Engineer: The target is a bacterial S23 ribosomal protein, and the site is a patch of helices and neighbouring loops.

Target sequence: METARQGGAKVRGNAASGSKNARLLPPHGGYKNLLSYQKAEVVYDATVRFCEDFFQKRDRTVDQMVQAARSGKQNTVEGSMASGTSREMELKLTNVARASLEELLTDYRDFLRSRGAVEWEKNSKEALYVRRLAAGKIAPPGGRGTTGTEGTKGRVVTYEDFRCFEDRPAEVRANIVISLIKQTNYLLDQQIRKLEEIFLQEGGLRERMTRARLAARDNPSPLTTSRHGGRP

Starting minibinder, 74 residues: MSEEREKLNKKIERFNELMKKLLSGKITPEEFKELKEVLKELVAILNPGGKSEFVKFIEKIFKKYEELQKKKKQ

Predicted structure:
Amino acid sequence: METARQGGAKVRGNAASGSKNARLLPPHGGYKNLLSYQKAEVVYDATVRFCEDFFQKRDRTVDQMVQAARSGKQNTVEGSMASGTSREMELKLTNVARASLEELLTDYRDFLRSRGAVEWEKNSKEALYVRRLAAGKIAPPGGRGTTGTEGTKGRVVTYEDFRCFEDRPAEVRANIVISLIKQTNYLLDQQIRKLEEIFLQEGGLRERMTRARLAARDNPSPLTTSRHGGRP
Amino acid sequence: MSEEREKLNKKIERFNELMKKLLSGKITPEEFKELKEVLKELVAILNPGGKSEFVKFIEKIFKKYEELQKKKKQ
């Protein structure tokens, strides 16, 4: 496409002047995929620590939460590794990550409910603070954080930037992780939407060719057409 | 960006680049050797305890490619 050849600069300029829809497809989101993995990694580390601090070791909830967080982290990065191989696999793995993090989100919400605590509002001061901290835009209290950072210089955020909150009540710590999960889910949802658009275009062609091959072989009836999925 | 995370991102980008070459038939023997090493490194970082279904899928692709290369030499 000629517009793509002119190098996104013209598209970027267009976006700056109020182009609500000038962006057809951004460059493949390598930076955003890296960012979602970064956040999923912090979520995993925070969840391991949260479970160590507030659950008995043999509590089955610990295994459930840690596994959901691990699955979220692992499938996010494996989705990125699939992008050069199969869009179907990339979408599948990214969806598993998203679903795993949704399960984890529910676990934290259940924890809050069991304690009569409330989840922070999306745009509360607390939620906004966590978003800025997770984005590397502010330094953690006391200046501690990821490896010698001078605060907000775009350093990669890790769980180290959240260790300063380990002395806070369980309800605050749960809400911090909920905020991180929501940020991760937002990024994954953007990734999934883009992948679905691409996959449907490519997958629709594949499905039509598969159906044609099967029709030539079996001459199927309408009942046979619903065959494989006769299941709900 | 931390040095560890930047290295991981570069390995993932290189893996994807090499996989595209493999699947389009444009990979060299040297690049295929590199591809196998990059996968090994990524697995060691991401899943030291076992192989995911994704990794098993990739390894099947590598095995098929190696079989096809042996047929070309014969």

Analyst: At the outset, binder I12 rests against target V77, while binder F15, L42, L46 and F54 gather around target M81. All structures and binding effects here are computed, and would need experiments to confirm them.

Engineer: Each substitution goes into the template, our best binder so far. What comes of L to F at position 46 with F to Q at position 54?

Analyst: Both original residues touch target M81, from helices 2 and 3 respectively. The design ranks far worse, with no reliable placement on the target. Trading a hydrophobic ring for a polar amide may be costly, but the two effects can't be separated.

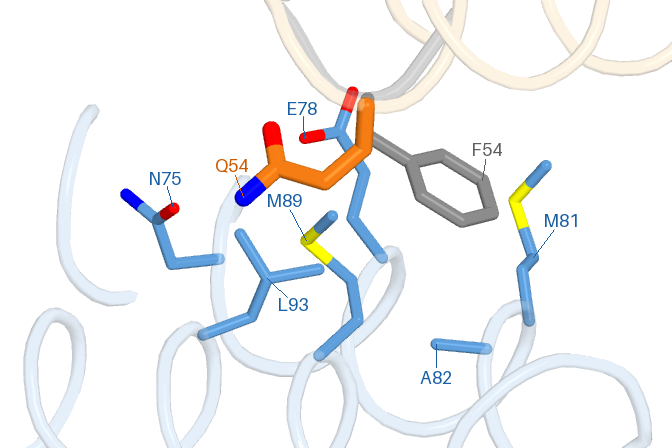
F to Q at position 54 is overlaid on the template's pose, with the old side chain gray, the new one orange, and target residues including E78, M81 and L93 blue. Only one of the repeated predictions is pictured each time, with dashes for its possible hydrogen bonds; the discussion ignores those that don't recur across predictions.

Engineer: And M to I at position 19 with L to Y at position 42?

Analyst: Binder M19, in helix 1, has no consistent partner, and L42, in helix 2, touches target M81. Predicted affinity is about level, so the template stays. In a shifted pose, I19 meets target T85, while Y42 contacts target V77 and M81 and hydrogen-bonds to E78. More contacts need not mean a better design.

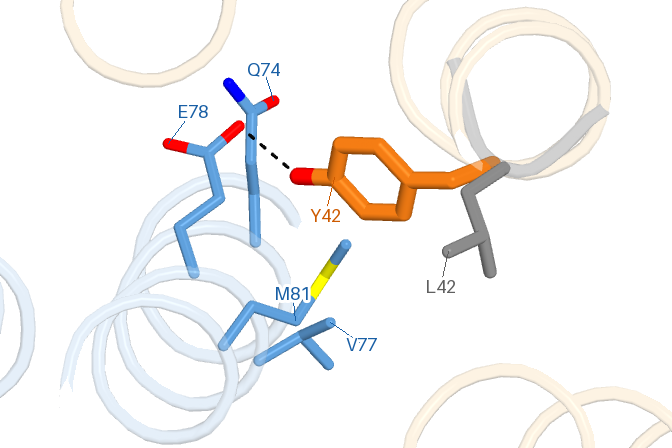
L to Y at position 42 appears with target Q74, V77, E78 and M81, the old binder overlaid on the new pose.

Engineer: What about M to G at position 1?

Analyst: This terminal methionine makes no lasting contact. The ranking hardly moves, and the template stands. Glycine finds no partner either, which probably explains it.

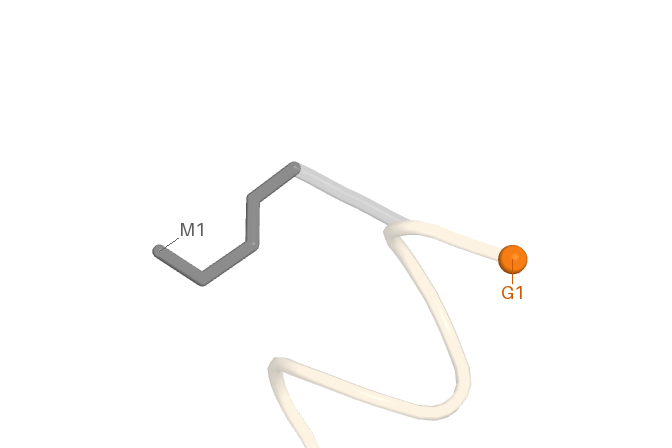
M to G at position 1 is shown with no target residue near enough to draw.

Engineer: How does N to E at position 16 fare?

Analyst: Binder N16, in helix 1, has no regular partner in this pose. The design comes out roughly even and isn't kept. The binder shifts, bringing its F57 against target T85 and S86, but the glutamate only grazes target G29, S80, M81 and S83.

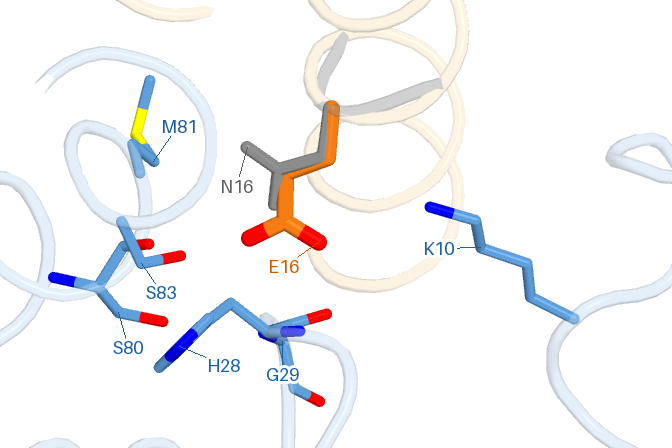
N to E at position 16 appears near target G29, S80, M81 and S83, the old binder overlaid on the new pose.

Engineer: And L to H at position 23?

Analyst: Binder L23, further along helix 1, also lacks a stable contact. Predicted affinity rises, and this becomes the template. Histidine lies against target T85 and hydrogen-bonds to it, which a leucine side chain cannot do. The pose also shifts, adding contacts with target T158 and Q74, so the benefit may extend beyond that bond.

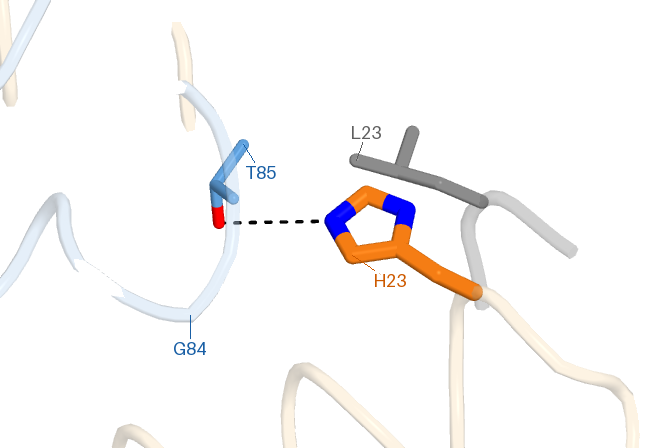
L to H at position 23 is shown beside target G84 and T85.

Engineer: What about L to Y at position 46 with F to V at position 54?

Analyst: Binder L46 now touches target V77, and its backbone hydrogen-bonds to target Q74. Binder F54 sits among target E78, M81, A82, M89 and L93. The design comes out far behind, without a dependable pose. Valine may be too small for that mostly hydrophobic pocket, though it isn't tested alone.

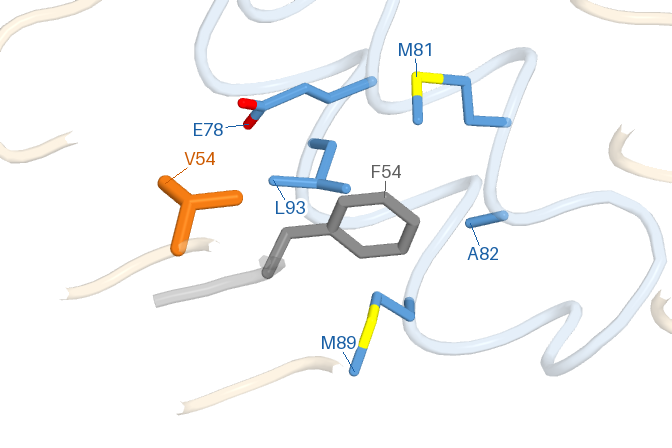
F to V at position 54 is overlaid on the template's pose among target E78, M81, A82, M89 and L93.

Engineer: What does K to L at position 20 do?

Analyst: Binder K20, in helix 1, leans on target G84. Predicted affinity falls sharply, and no clear binding arrangement emerges. Lysine may suit a wet loop edge better than leucine, but that contact hardly explains so large a loss.

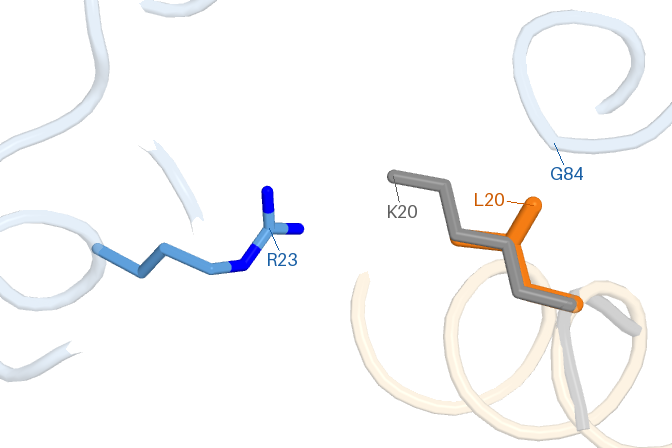
K to L at position 20 is overlaid on the template's pose near target R23 and G84.

Engineer: And N to F at position 9?

Analyst: Binder N9, in helix 1, touches target L34. The design ranks better and becomes the template. The ring reaches target N33, L34 and Y37. Covering leucine and tyrosine with a broad nonpolar surface plausibly outweighs the contacts lost elsewhere, with target T158, V77 and Q74.

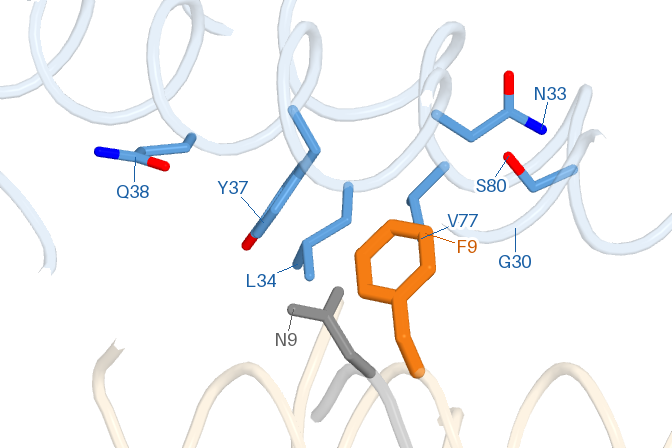
N to F at position 9 is shown with target residues including N33, L34 and Y37.

Engineer: What does K to L at position 20 do on this template?

Analyst: The lysine still rests on target G84. Again the design ranks far worse and cannot be placed reliably. Binder F9 apparently doesn't compensate for whatever this substitution disturbs.

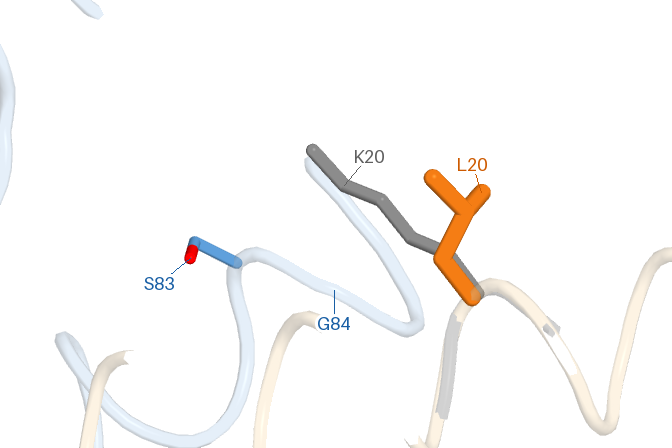
K to L at position 20 is overlaid on the template's pose beside target S83 and G84.

Engineer: How about F to R at position 15?

Analyst: Binder F15 presses on target M81 from helix 1. Predicted affinity falls steeply, leaving no convincing pose. Arginine probably puts a charge where the methionine favors a nonpolar neighbour.

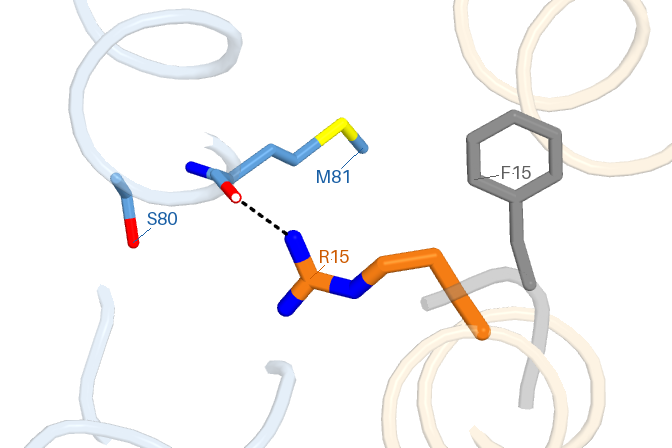
F to R at position 15 is shown with target S80 and M81.

Engineer: And F to L at position 9 with E to D at position 13?

Analyst: Binder F9 covers target N33, L34 and Y37, while E13, one helical turn along, brushes target H28. The pair comes out far behind. In a shifted pose, leucine meets target G30 and L34, and aspartate skims target P27. Losing the ring against target Y37 is a plausible cause, though the aspartate may contribute.

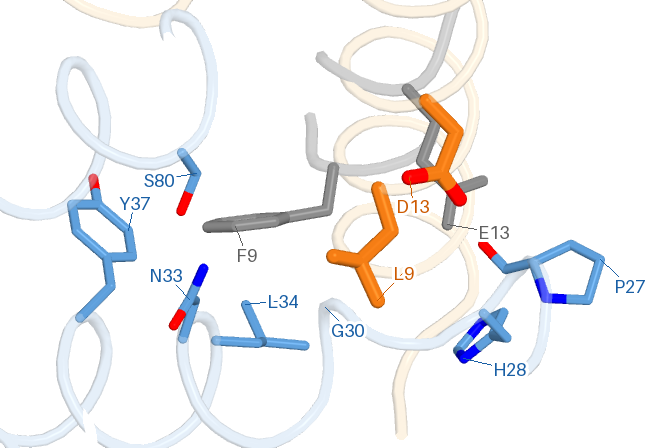
F to L at position 9 and E to D at position 13 appear with target residues including P27, H28, L34 and Y37.

Engineer: What about N to R at position 16 with L to F at position 39?

Analyst: By now binder N16 touches target M81 and G84, and hydrogen-bonds to target S83 and the backbone of S80 and G84. Binder L39, in helix 2, only grazes target M81. Predicted affinity rises greatly, and both substitutions enter the template. The pose shifts, with R16 hydrogen-bonding to target N33 and S83, and both new side chains lying against M81. Arginine's length seems to bridge two parts of the site, while the larger ring may close a gap. Neither can take the credit alone.

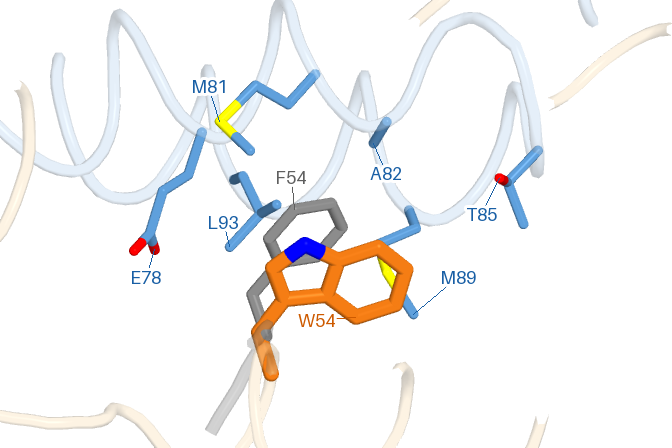
Engineer: And F to W at position 54?

Analyst: That design belongs just before the pair at positions 16 and 39, so it is compared with the template carrying only F9 and H23. There, binder F54 nestles among target E78, M81, A82, M89 and L93. It ranks far worse, with no trustworthy pose. Tryptophan is probably too bulky for a pocket that fits phenylalanine.

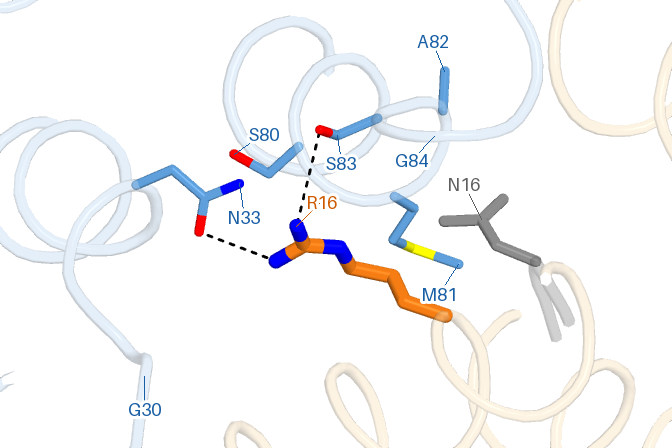
N to R at position 16 is shown with target residues including N33, M81 and S83.

Engineer: With binder R16 and F39 in the template, what does F to V at position 15 do?

Analyst: The phenylalanine still lies against target M81. The design ranks worse. Valine scarcely reaches that methionine, binder F39 and L42 lose contact with it, and binder H23 loses its hydrogen bond to target T85. Together with the arginine result, this suggests position 15 needs both size and nonpolar character.

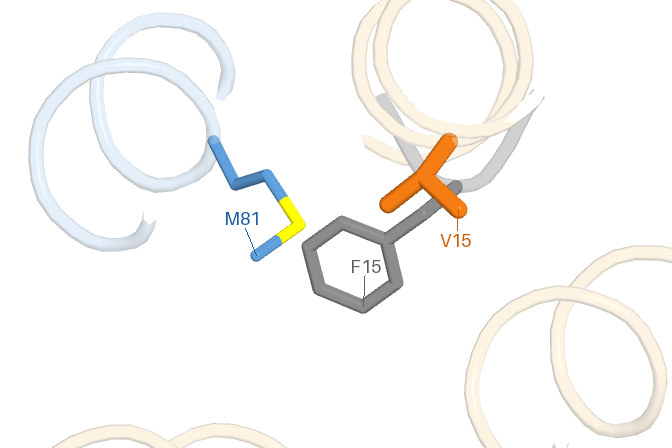
F to V at position 15 is shown beside target M81.

Engineer: How about I to V at position 12 with F to Y at position 39?

Analyst: Binder I12, in helix 1, touches target L34 and M81, and binder F39 also meets M81. Predicted affinity falls a long way. Valine keeps both partners, but tyrosine only brushes the methionine. Its hydroxyl may be awkward to bury, or the smaller valine may fit more loosely.

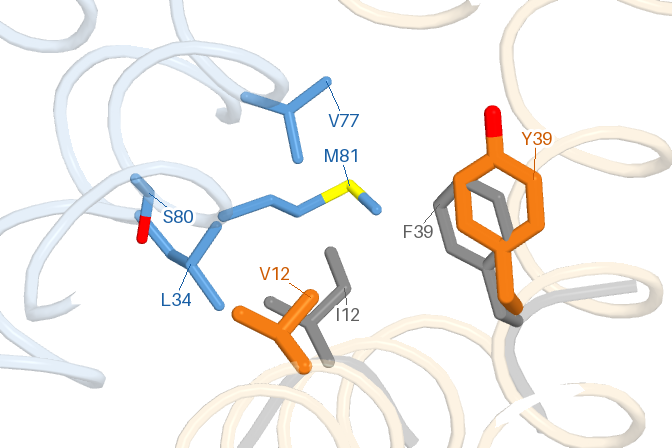
I to V at position 12 and F to Y at position 39 appear with target L34, V77, S80 and M81.

Engineer: And R to Q at position 5 with L to Y at position 46?

Analyst: Binder R5, in helix 1, forms a salt bridge with target E41 and touches V156 and T158. Binder L46 meets target V77 and bonds through its backbone to Q74. The prediction is about a tie, so the template stays. Glutamine hydrogen-bonds to target Q38 and E41, while tyrosine spreads over target Q74, V77 and M81 and hydrogen-bonds to E78. Gains and losses may cancel. Tolerance of Y46 here also points toward V54 as the trouble in their earlier pairing.

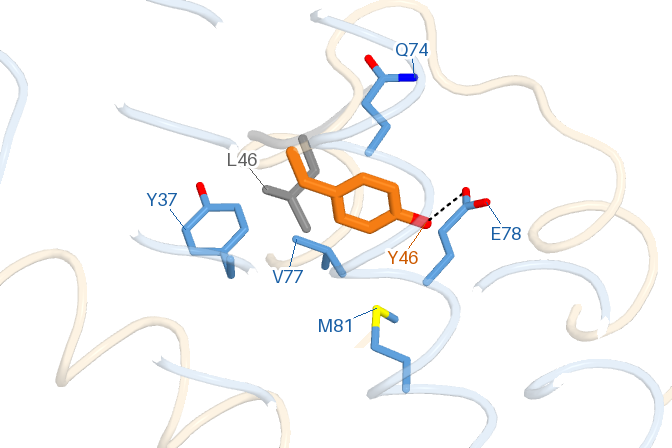
L to Y at position 46 is shown with target Y37, Q74, V77, E78 and M81.

Engineer: Which design is best overall?

Analyst: The one combining N to F at position 9, N to R at position 16, L to H at position 23 and L to F at position 39. It ranks far better than the start, with a confidently predicted interface.

Its sequence: MSEEREKLFKKIERFRELMKKLHSGKITPEEFKELKEVFKELVAILNPGGKSEFVKFIEKIFKKYEELQKKKKQ

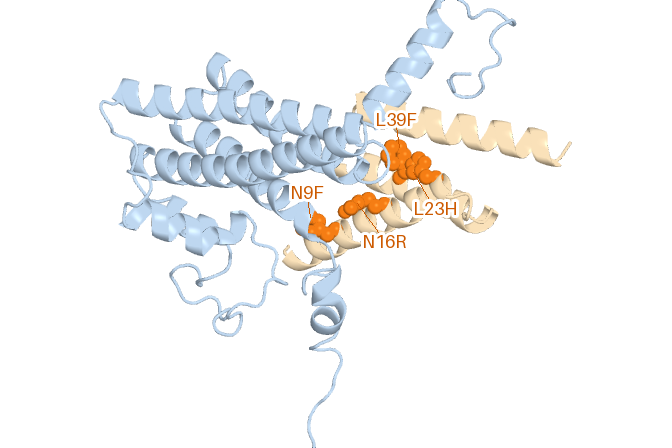
The whole final complex shows the target in pale blue, the binder in pale orange, and side chains that differ from the start as orange spheres.

Engineer: So what does this target want from a binder?

Analyst: The predictions favor a hydrophobic collar around target M81, made of binder I12, F15, F39, L42 and F54, plus a ring at position 9 against target L34 and Y37. Around these, they favor polar side chains that reach a partner: binder R16 to target N33 and S83, and binder H23 to target T85. Binder R5 and E53 add modelled salt bridges to target E41 and K92, though the first appears replaceable.

They disfavor shrinking or charging position 15, replacing phenylalanine at 54, and putting leucine in place of lysine at 20. Leucine at 9 and tyrosine at 39 are suspect too, although each appears only alongside another substitution.